The starting design is a 124-residue nanobody set against a HypC/HybG/HupF family hydrogenase formation chaperone from an unclassified Cellulomonas. All structures and binding effects here, however plausible, are computed rather than measured.

Target: MCLGEVGRVVELRRGGWARVHTADRTVAVSLVTLDAPVEVGDWVVMHAGFALDRLSVAEAQDALALRAGLSPAATAAPRTPLEGSA

Starting nanobody: QVQLQESGGGLVQAGESLRLSCAASGGTFSIYKMGWFRQAPGKEREFVASINIAKGKIYAMDFVKGRFTISRDNSKNTLYLQMNSLKPEDTAVYYCAAFVRLYGGRGILFFLYWGQGTQVTVSS

Predicted complex (target, then binder):
């Protein structure tokens, strides 16, 4: 069991693969686990090399805000970034 | 929290059938999709088929369409994979997976849970 990572699709590849840009890197992700097509610019949550679901823009923003609240930068900065889930 | 237990694997000859089962327990309210993956020796784990819990929508890879059927028994929280016309290349450990979505505060968390796997071996 692991927490999914959020990213934005930047390139679609053959065989149901995509390159997905996360906060600090681009990774290859299989889209075969999704039950609907995705386009470049769409948001996904992923784990273990597979896309778990597509996210709306609002869902992606919420998910990124939660992860920022969990990141060392968010916890260390004097400016308060986005709040996380409770 | 979610626990998955596969069963039904075994050794069969090419052309025969097997039915895999996956019992889900614990935290099952948060599961929105269940599926089957497989992993042959020395290869990456690969997706086979899934079913959306609420909508019942099924998605299966082309390499198994017409041969494998995924289904679910809601009353027993059990996922099935009926595998017909088995080929030696279907030899793998088959894993049940649960896609979990948890809502809390102002965010959504996504998790992927795996079963322990069940071996399917298809001899020529």

Numbering runs sequentially along each chain, without an antibody scheme. The binder's CDR3 lies across the target's N-terminus (M1 to G4), strand residues including V45, H47, L52, D53 and L55, and helical E59 and L66. Binder framework residues F37 and F47 cover target T33 and F50, while CDR2 reaches the target loop from V32 to D35. Each design mutates the working design, the best one so far.

Y32->R in CDR1 with F99->L and F110->V in CDR3, against the working design: predicted binding is about equivalent. R32 gives up the tyrosine's contacts with target L52 and D53. The smaller V110 keeps its backbone hydrogen bond to target G4 and touches V45, but loses D53 and L55. Meanwhile L99 adds target D53, and binder R101 gains a salt bridge to target E59. Losses and gains may cancel, and the start remains the working design.

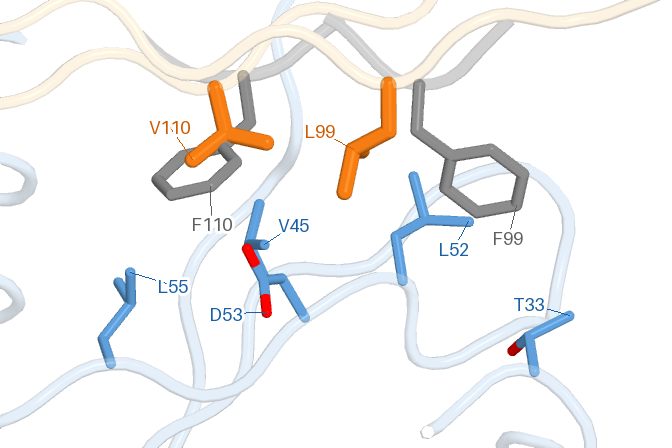
F110->V and F99->L beside target V45, L52, D53 and L55, with old side chains in gray, new ones in orange and target residues in blue. The close-ups each come from a single predicted structure, whose polar contacts are dashed; the text follows the consensus of the predictions, so the two can differ.

The modeled complex suggests that I108->P with F111->Y, both in CDR3, barely changes binding. Proline rests against target E59 as isoleucine does, and tyrosine covers target M1 and L3 as phenylalanine does. Neither the stiffer backbone nor the added hydroxyl brings a new contact, and the pair is left behind.

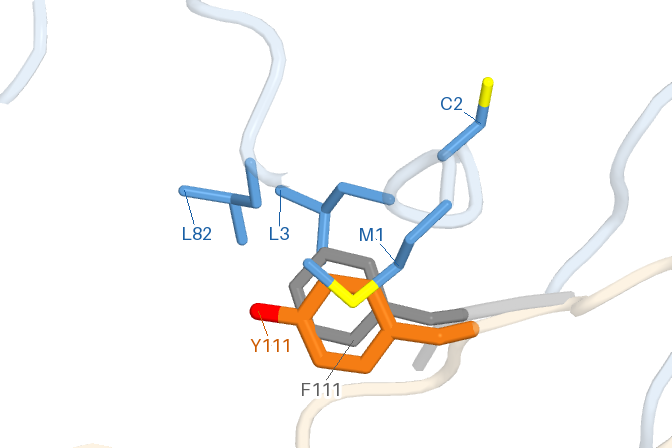
F111->Y beside target M1, C2 and L3.

The F110->L variant is probably about as good a binder as the working design. Leucine retains the backbone bond to target G4 and the packing on V45 and D53, but misses L55. Elsewhere, binder K33 gains a salt bridge to target D35 and binder Y32 slips off target D53. A smaller hydrophobic side chain seems tolerable in this setting, but F110 stays.

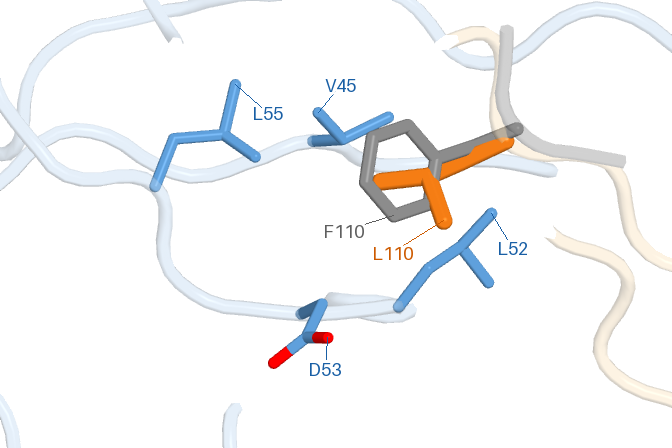
F110->L beside target V45, L52, D53 and L55.

Introduce L112->R in CDR3 and the prediction is a steep decline in binding. The leucine sits against target H47 and L52, whereas the arginine variant cannot be placed on the target with confidence. A long, charged side chain probably fits badly on this largely nonpolar patch, where it would have to shed water without an acidic partner. The mutation is dropped.

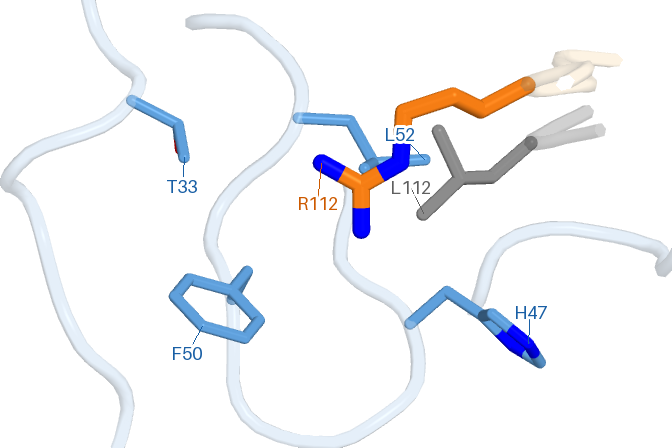
L112->R with target T33, H47, F50 and L52.

The variant combining K57->Y in CDR2 with F99->L and R101->Y shows essentially unchanged predicted binding. Y57 only grazes target D35, losing the lysine's backbone hydrogen bond, and L99 keeps target L52. Y101 trades a salt bridge to target D53 for a hydrogen bond, while binder K33 takes up a salt bridge there. That handover may help explain the even result. None of the three is kept.

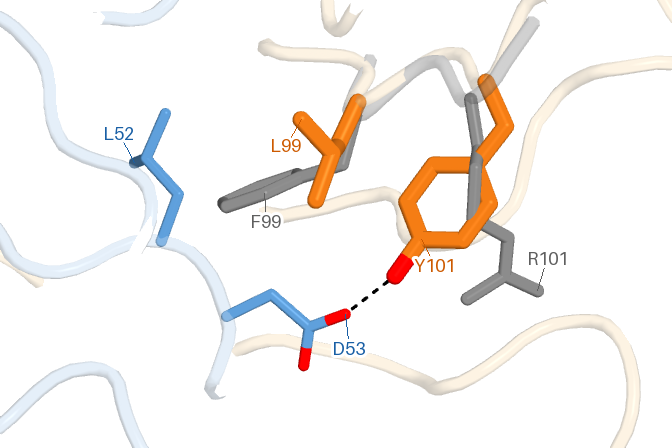
F99->L and R101->Y near target L52 and D53, with the old binder laid onto the new pose.

N52->Y in CDR2 with F111->I and L112->V leaves the binder's modeled hold tighter. The pose shifts. Where asparagine only brushes target D35, the longer Y52 hydrogen-bonds to target D53. I111 keeps target M1 but releases L3. V112 keeps target H47, releases L52 and forms a backbone-to-backbone hydrogen bond with C2.

Binder K57 also gains a salt bridge to target D35, and binder Y59 bonds to the backbone of target V32, though binder Y32 and K33 lose their bonds to the target backbone. Isoleucine and valine branch close to the main chain and favor extended conformations, which may help CDR3 pair with the target's N-terminus. No single mutation can take the credit, and all three enter the working design.

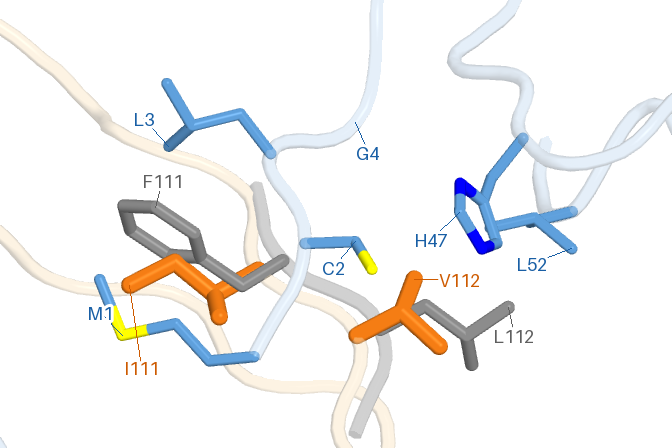
L112->V and F111->I along target M1 to G4, H47 and L52, with the old binder laid onto the new pose.

G105->M with Y113->V in CDR3, against the new working design: weaker predicted binding. Position 105 has no lasting target contact as either residue, while valine loses the tyrosine's packing on target M1. Uncovering that methionine is a plausible cost, but replacing a flexible glycine could also strain the loop. Both are discarded.

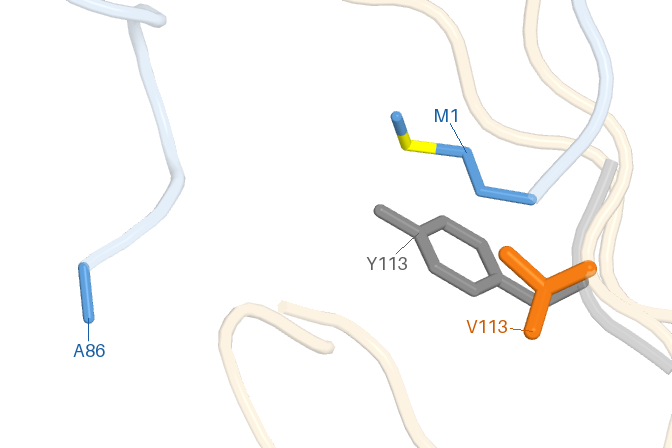
Y113->V with target M1 and A86.

The modeled complex suggests that F29->Y in CDR1, together with Y52->P and I111->V, loosens binding. Position 29 stays off the interface, and V111 still touches target M1. Proline cannot supply the tyrosine's hydrogen bond to target D53, and binder Y59 loses its hold on target V32. The losses cluster in CDR2, making the proline the likeliest culprit, though it is not tested alone. The working design stands.

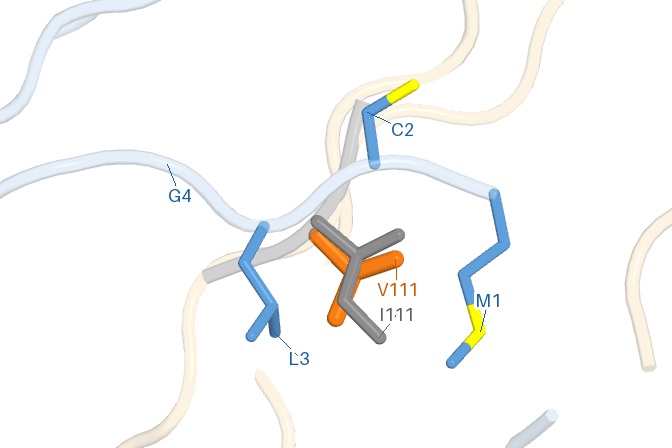
I111->V beside target M1, C2, L3 and G4.

The variant with Y32->R and I108->L is probably a stronger binder than the working design. The tyrosine now hardly reaches target D53, but arginine lies against it and forms a salt bridge, putting a positive charge on an acidic surface. L108 keeps target E59 and exchanges D62 for A63, a better chemical match for a hydrocarbon. Binder K33 also regains its backbone bond to target T33, and binder Y52 settles against target D35.

R32 finds no partner in the first design, so its usefulness may depend on the shifted pose. Both mutations are carried forward, their separate contributions unknown.

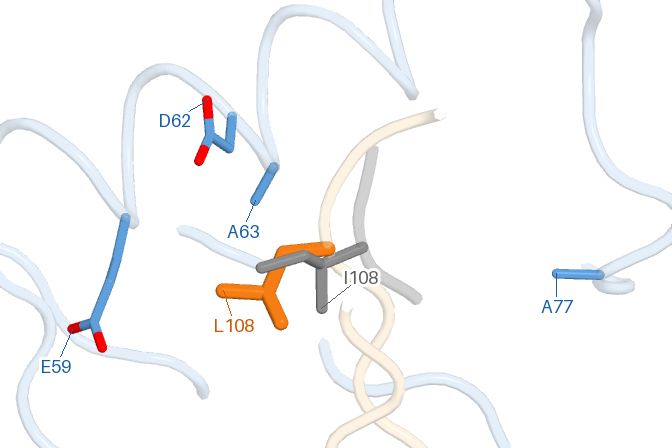
I108->L near target E59, D62 and A63.

Introduce Y52->V with Y103->R in CDR3 and the expected result is a decline in binding. The short valine nearly loses target D35. R103 replaces the tyrosine's hydrogen bond and packing on target D62 with a salt bridge, while binder K33 comes off target L52 and binder F37 off target T33. An exposed charge pair may be too little compensation for the lost packing. Neither mutation is kept.

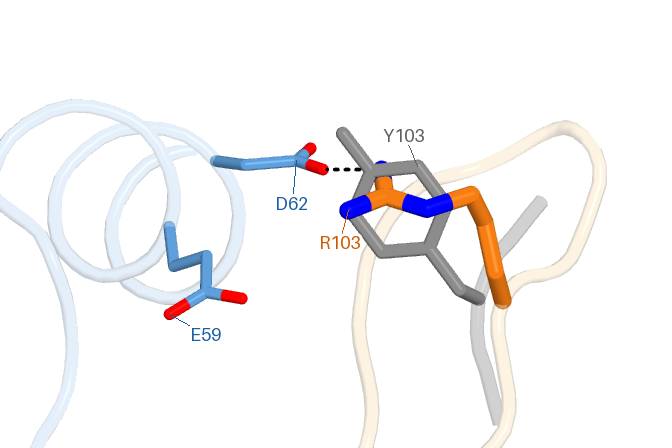
Y103->R near target E59 and D62.

The variant with F110->Y, I111->F and Y113->N shows poorer predicted binding. In the working design, F110 nestles among target V6, V45, L55 and A63. Tyrosine retains the G4 backbone bond but loses V6 and A63, perhaps because its hydroxyl suits this nonpolar pocket badly. N113 still touches target M1, and F111 spreads over M1, C2 and L3, yet binder R101 loses its salt bridge to target D53. Wider coverage of the N-terminus does not rescue the set, which is dropped.

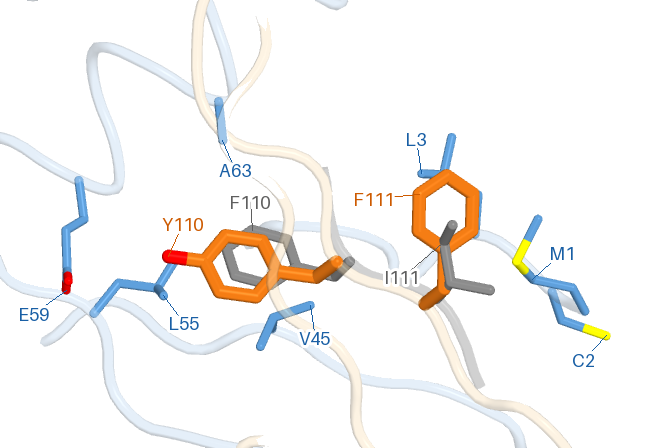
F110->Y and I111->F among target M1, C2, L3, V45, L55 and A63.

R106->G in CDR3 leaves the predicted hold much as it was. Arginine only skims target L66 and S71, and glycine skims D62 and L66, while binder Y52 gains a hydrogen bond to target D35. Removing a whole side chain with so little effect suggests a peripheral position. R106 stays.

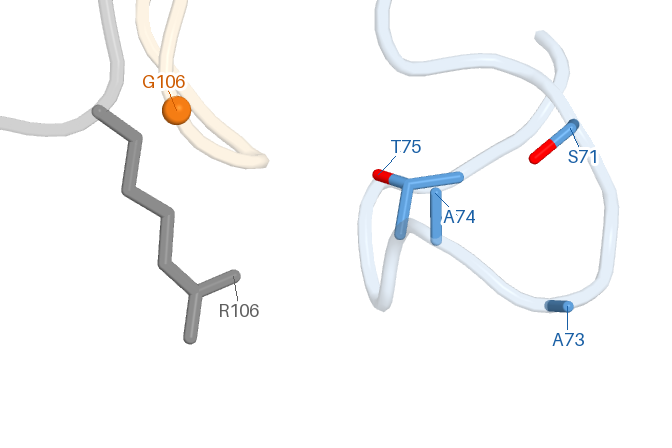
R106->G with target S71, A73, A74 and T75.

Y52->I, Y103->F and L109->R, against the working design: roughly equivalent in the model. Isoleucine maintains packing on target D35. Without the hydroxyl, F103 loses target D62 altogether. R109 still lies against target L66, presumably through the hydrocarbon part of its side chain. Binder K33 also loses contacts with target T33 and L52, and the contacts do not explain why these losses cost so little. The working design is unchanged.

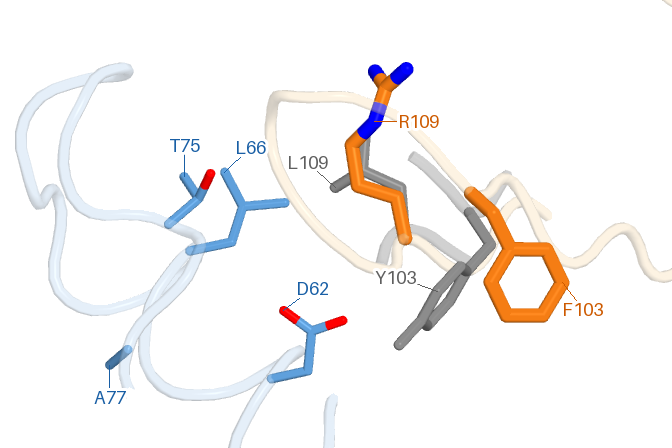
Y103->F and L109->R near target D62 and L66.

The modeled complex suggests that F99->P loosens binding. Phenylalanine here lies on target V45, L52 and D53, and proline holds none of them. Binder R32 and K33 lose packing too, although binder V112 picks up target L52. Proline is probably too short to cover this patch and may distort the base of CDR3, so it is not adopted.

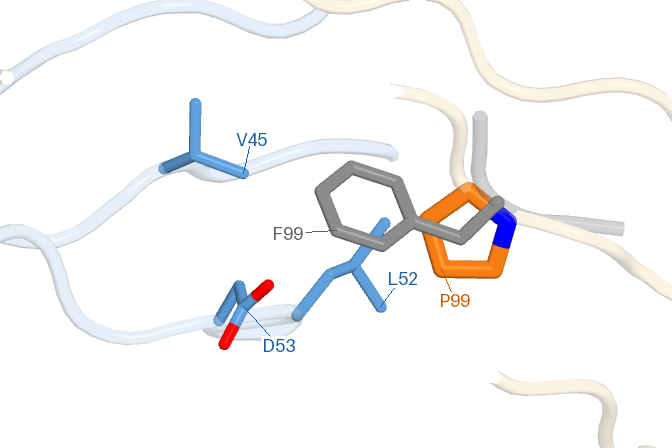
F99->P beside target V45, L52 and D53.

The variant with K55->T in CDR2, F110->L and I111->P is probably a far weaker binder. No reliable pose emerges, so there are no new contacts to inspect. K55 is only marginally in touch with target D35, and L110 is tolerated in the starting design, so suspicion falls on P111. It lies between the residues that pair with the backbone of target G4 and C2, where proline's ring could disturb the alignment. That remains an inference, and all three are rejected.

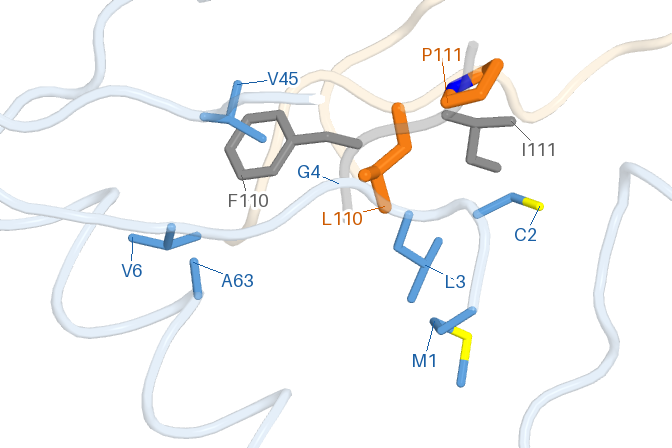
F110->L and I111->P with target M1 to G4, V6, V45 and A63.

Introduce F110->I alone and the model gives a decline in binding. The backbone bond to target G4 survives, as does packing on V45 and L55, but V6 and A63 are lost, and binder F37 leaves target T33. Isoleucine probably fills the pocket less well than the ring. The earlier tolerance of leucine and valine comes before the pose shift, when F110 reaches neither V6 nor A63. F110 is retained.

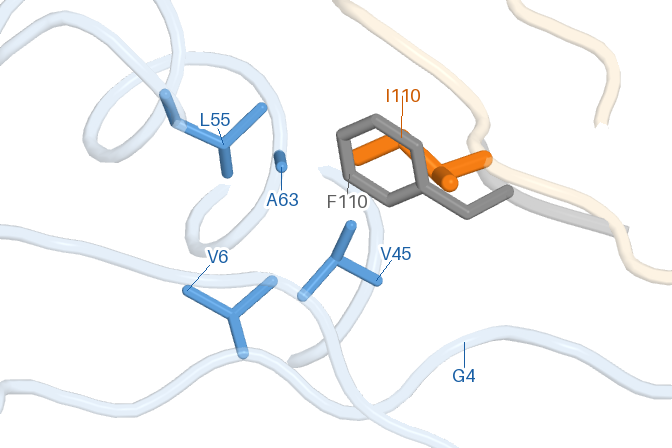
F110->I among target G4, V6, V45, L55 and A63.

The F99->L variant shows much better predicted binding. Leucine keeps target V45 and L52 but withdraws from D53. Binder Y52 now hydrogen-bonds to that aspartate, and binder R32 gains a salt bridge to target E59 and a hydrogen bond to the backbone of target R54, while a few packing contacts fall away.

Leucine may preserve the hydrophobic cover that proline loses while leaving polar neighbors more room than phenylalanine does. The same mutation brings no net gain in two earlier combinations, both lacking Y52, so its benefit appears to depend on its surroundings. It joins the working design.

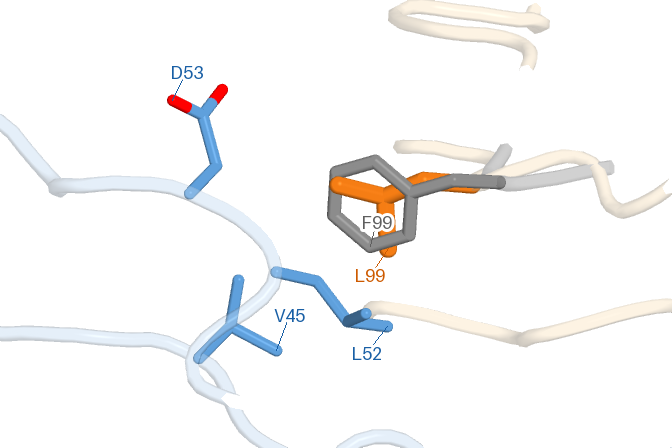
F99->L beside target V45, L52 and D53.

This is the best design overall, carrying Y32->R, N52->Y, F99->L, I108->L, F111->I and L112->V. It is predicted to bind far better than the start, with a confidently modeled interface.

Final nanobody: QVQLQESGGGLVQAGESLRLSCAASGGTFSIRKMGWFRQAPGKEREFVASIYIAKGKIYAMDFVKGRFTISRDNSKNTLYLQMNSLKPEDTAVYYCAALVRLYGGRGLLFIVYWGQGTQVTVSS

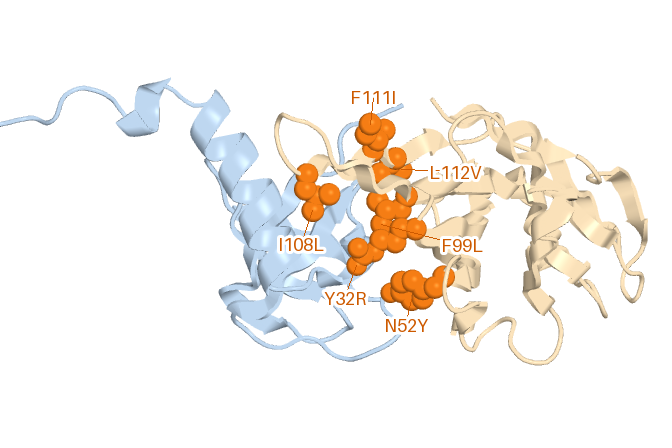
The whole final complex, with the target in pale blue, the binder in pale orange and side chains that differ from the start as orange spheres.

For this target, the predictions favor a CDR3 that pairs its backbone with target G4 and C2 through binder positions 110 and 112. They favor phenylalanine at 110 against target V45 and L55, a compact hydrophobic residue at 112 against H47 and L52, and leucine at 99 over V45 and L52. Binder I111 and Y113 cover target M1, L108 meets the helix, and the framework aromatics and Y59 hold the loop around target V32 and T33.

Around this core, the favored designs meet target D53 and E59 with arginine at binder position 32, D53 with tyrosine at 52, and D35 with lysine at 57. Binder positions 103, 106 and 109 look more forgiving. The predictions argue against arginine at 112, proline at 99 and isoleucine at 110. Less certainly, because these occur only in combinations, they disfavor proline at 52 or 111, valine at 52 or 113, and tyrosine at 110.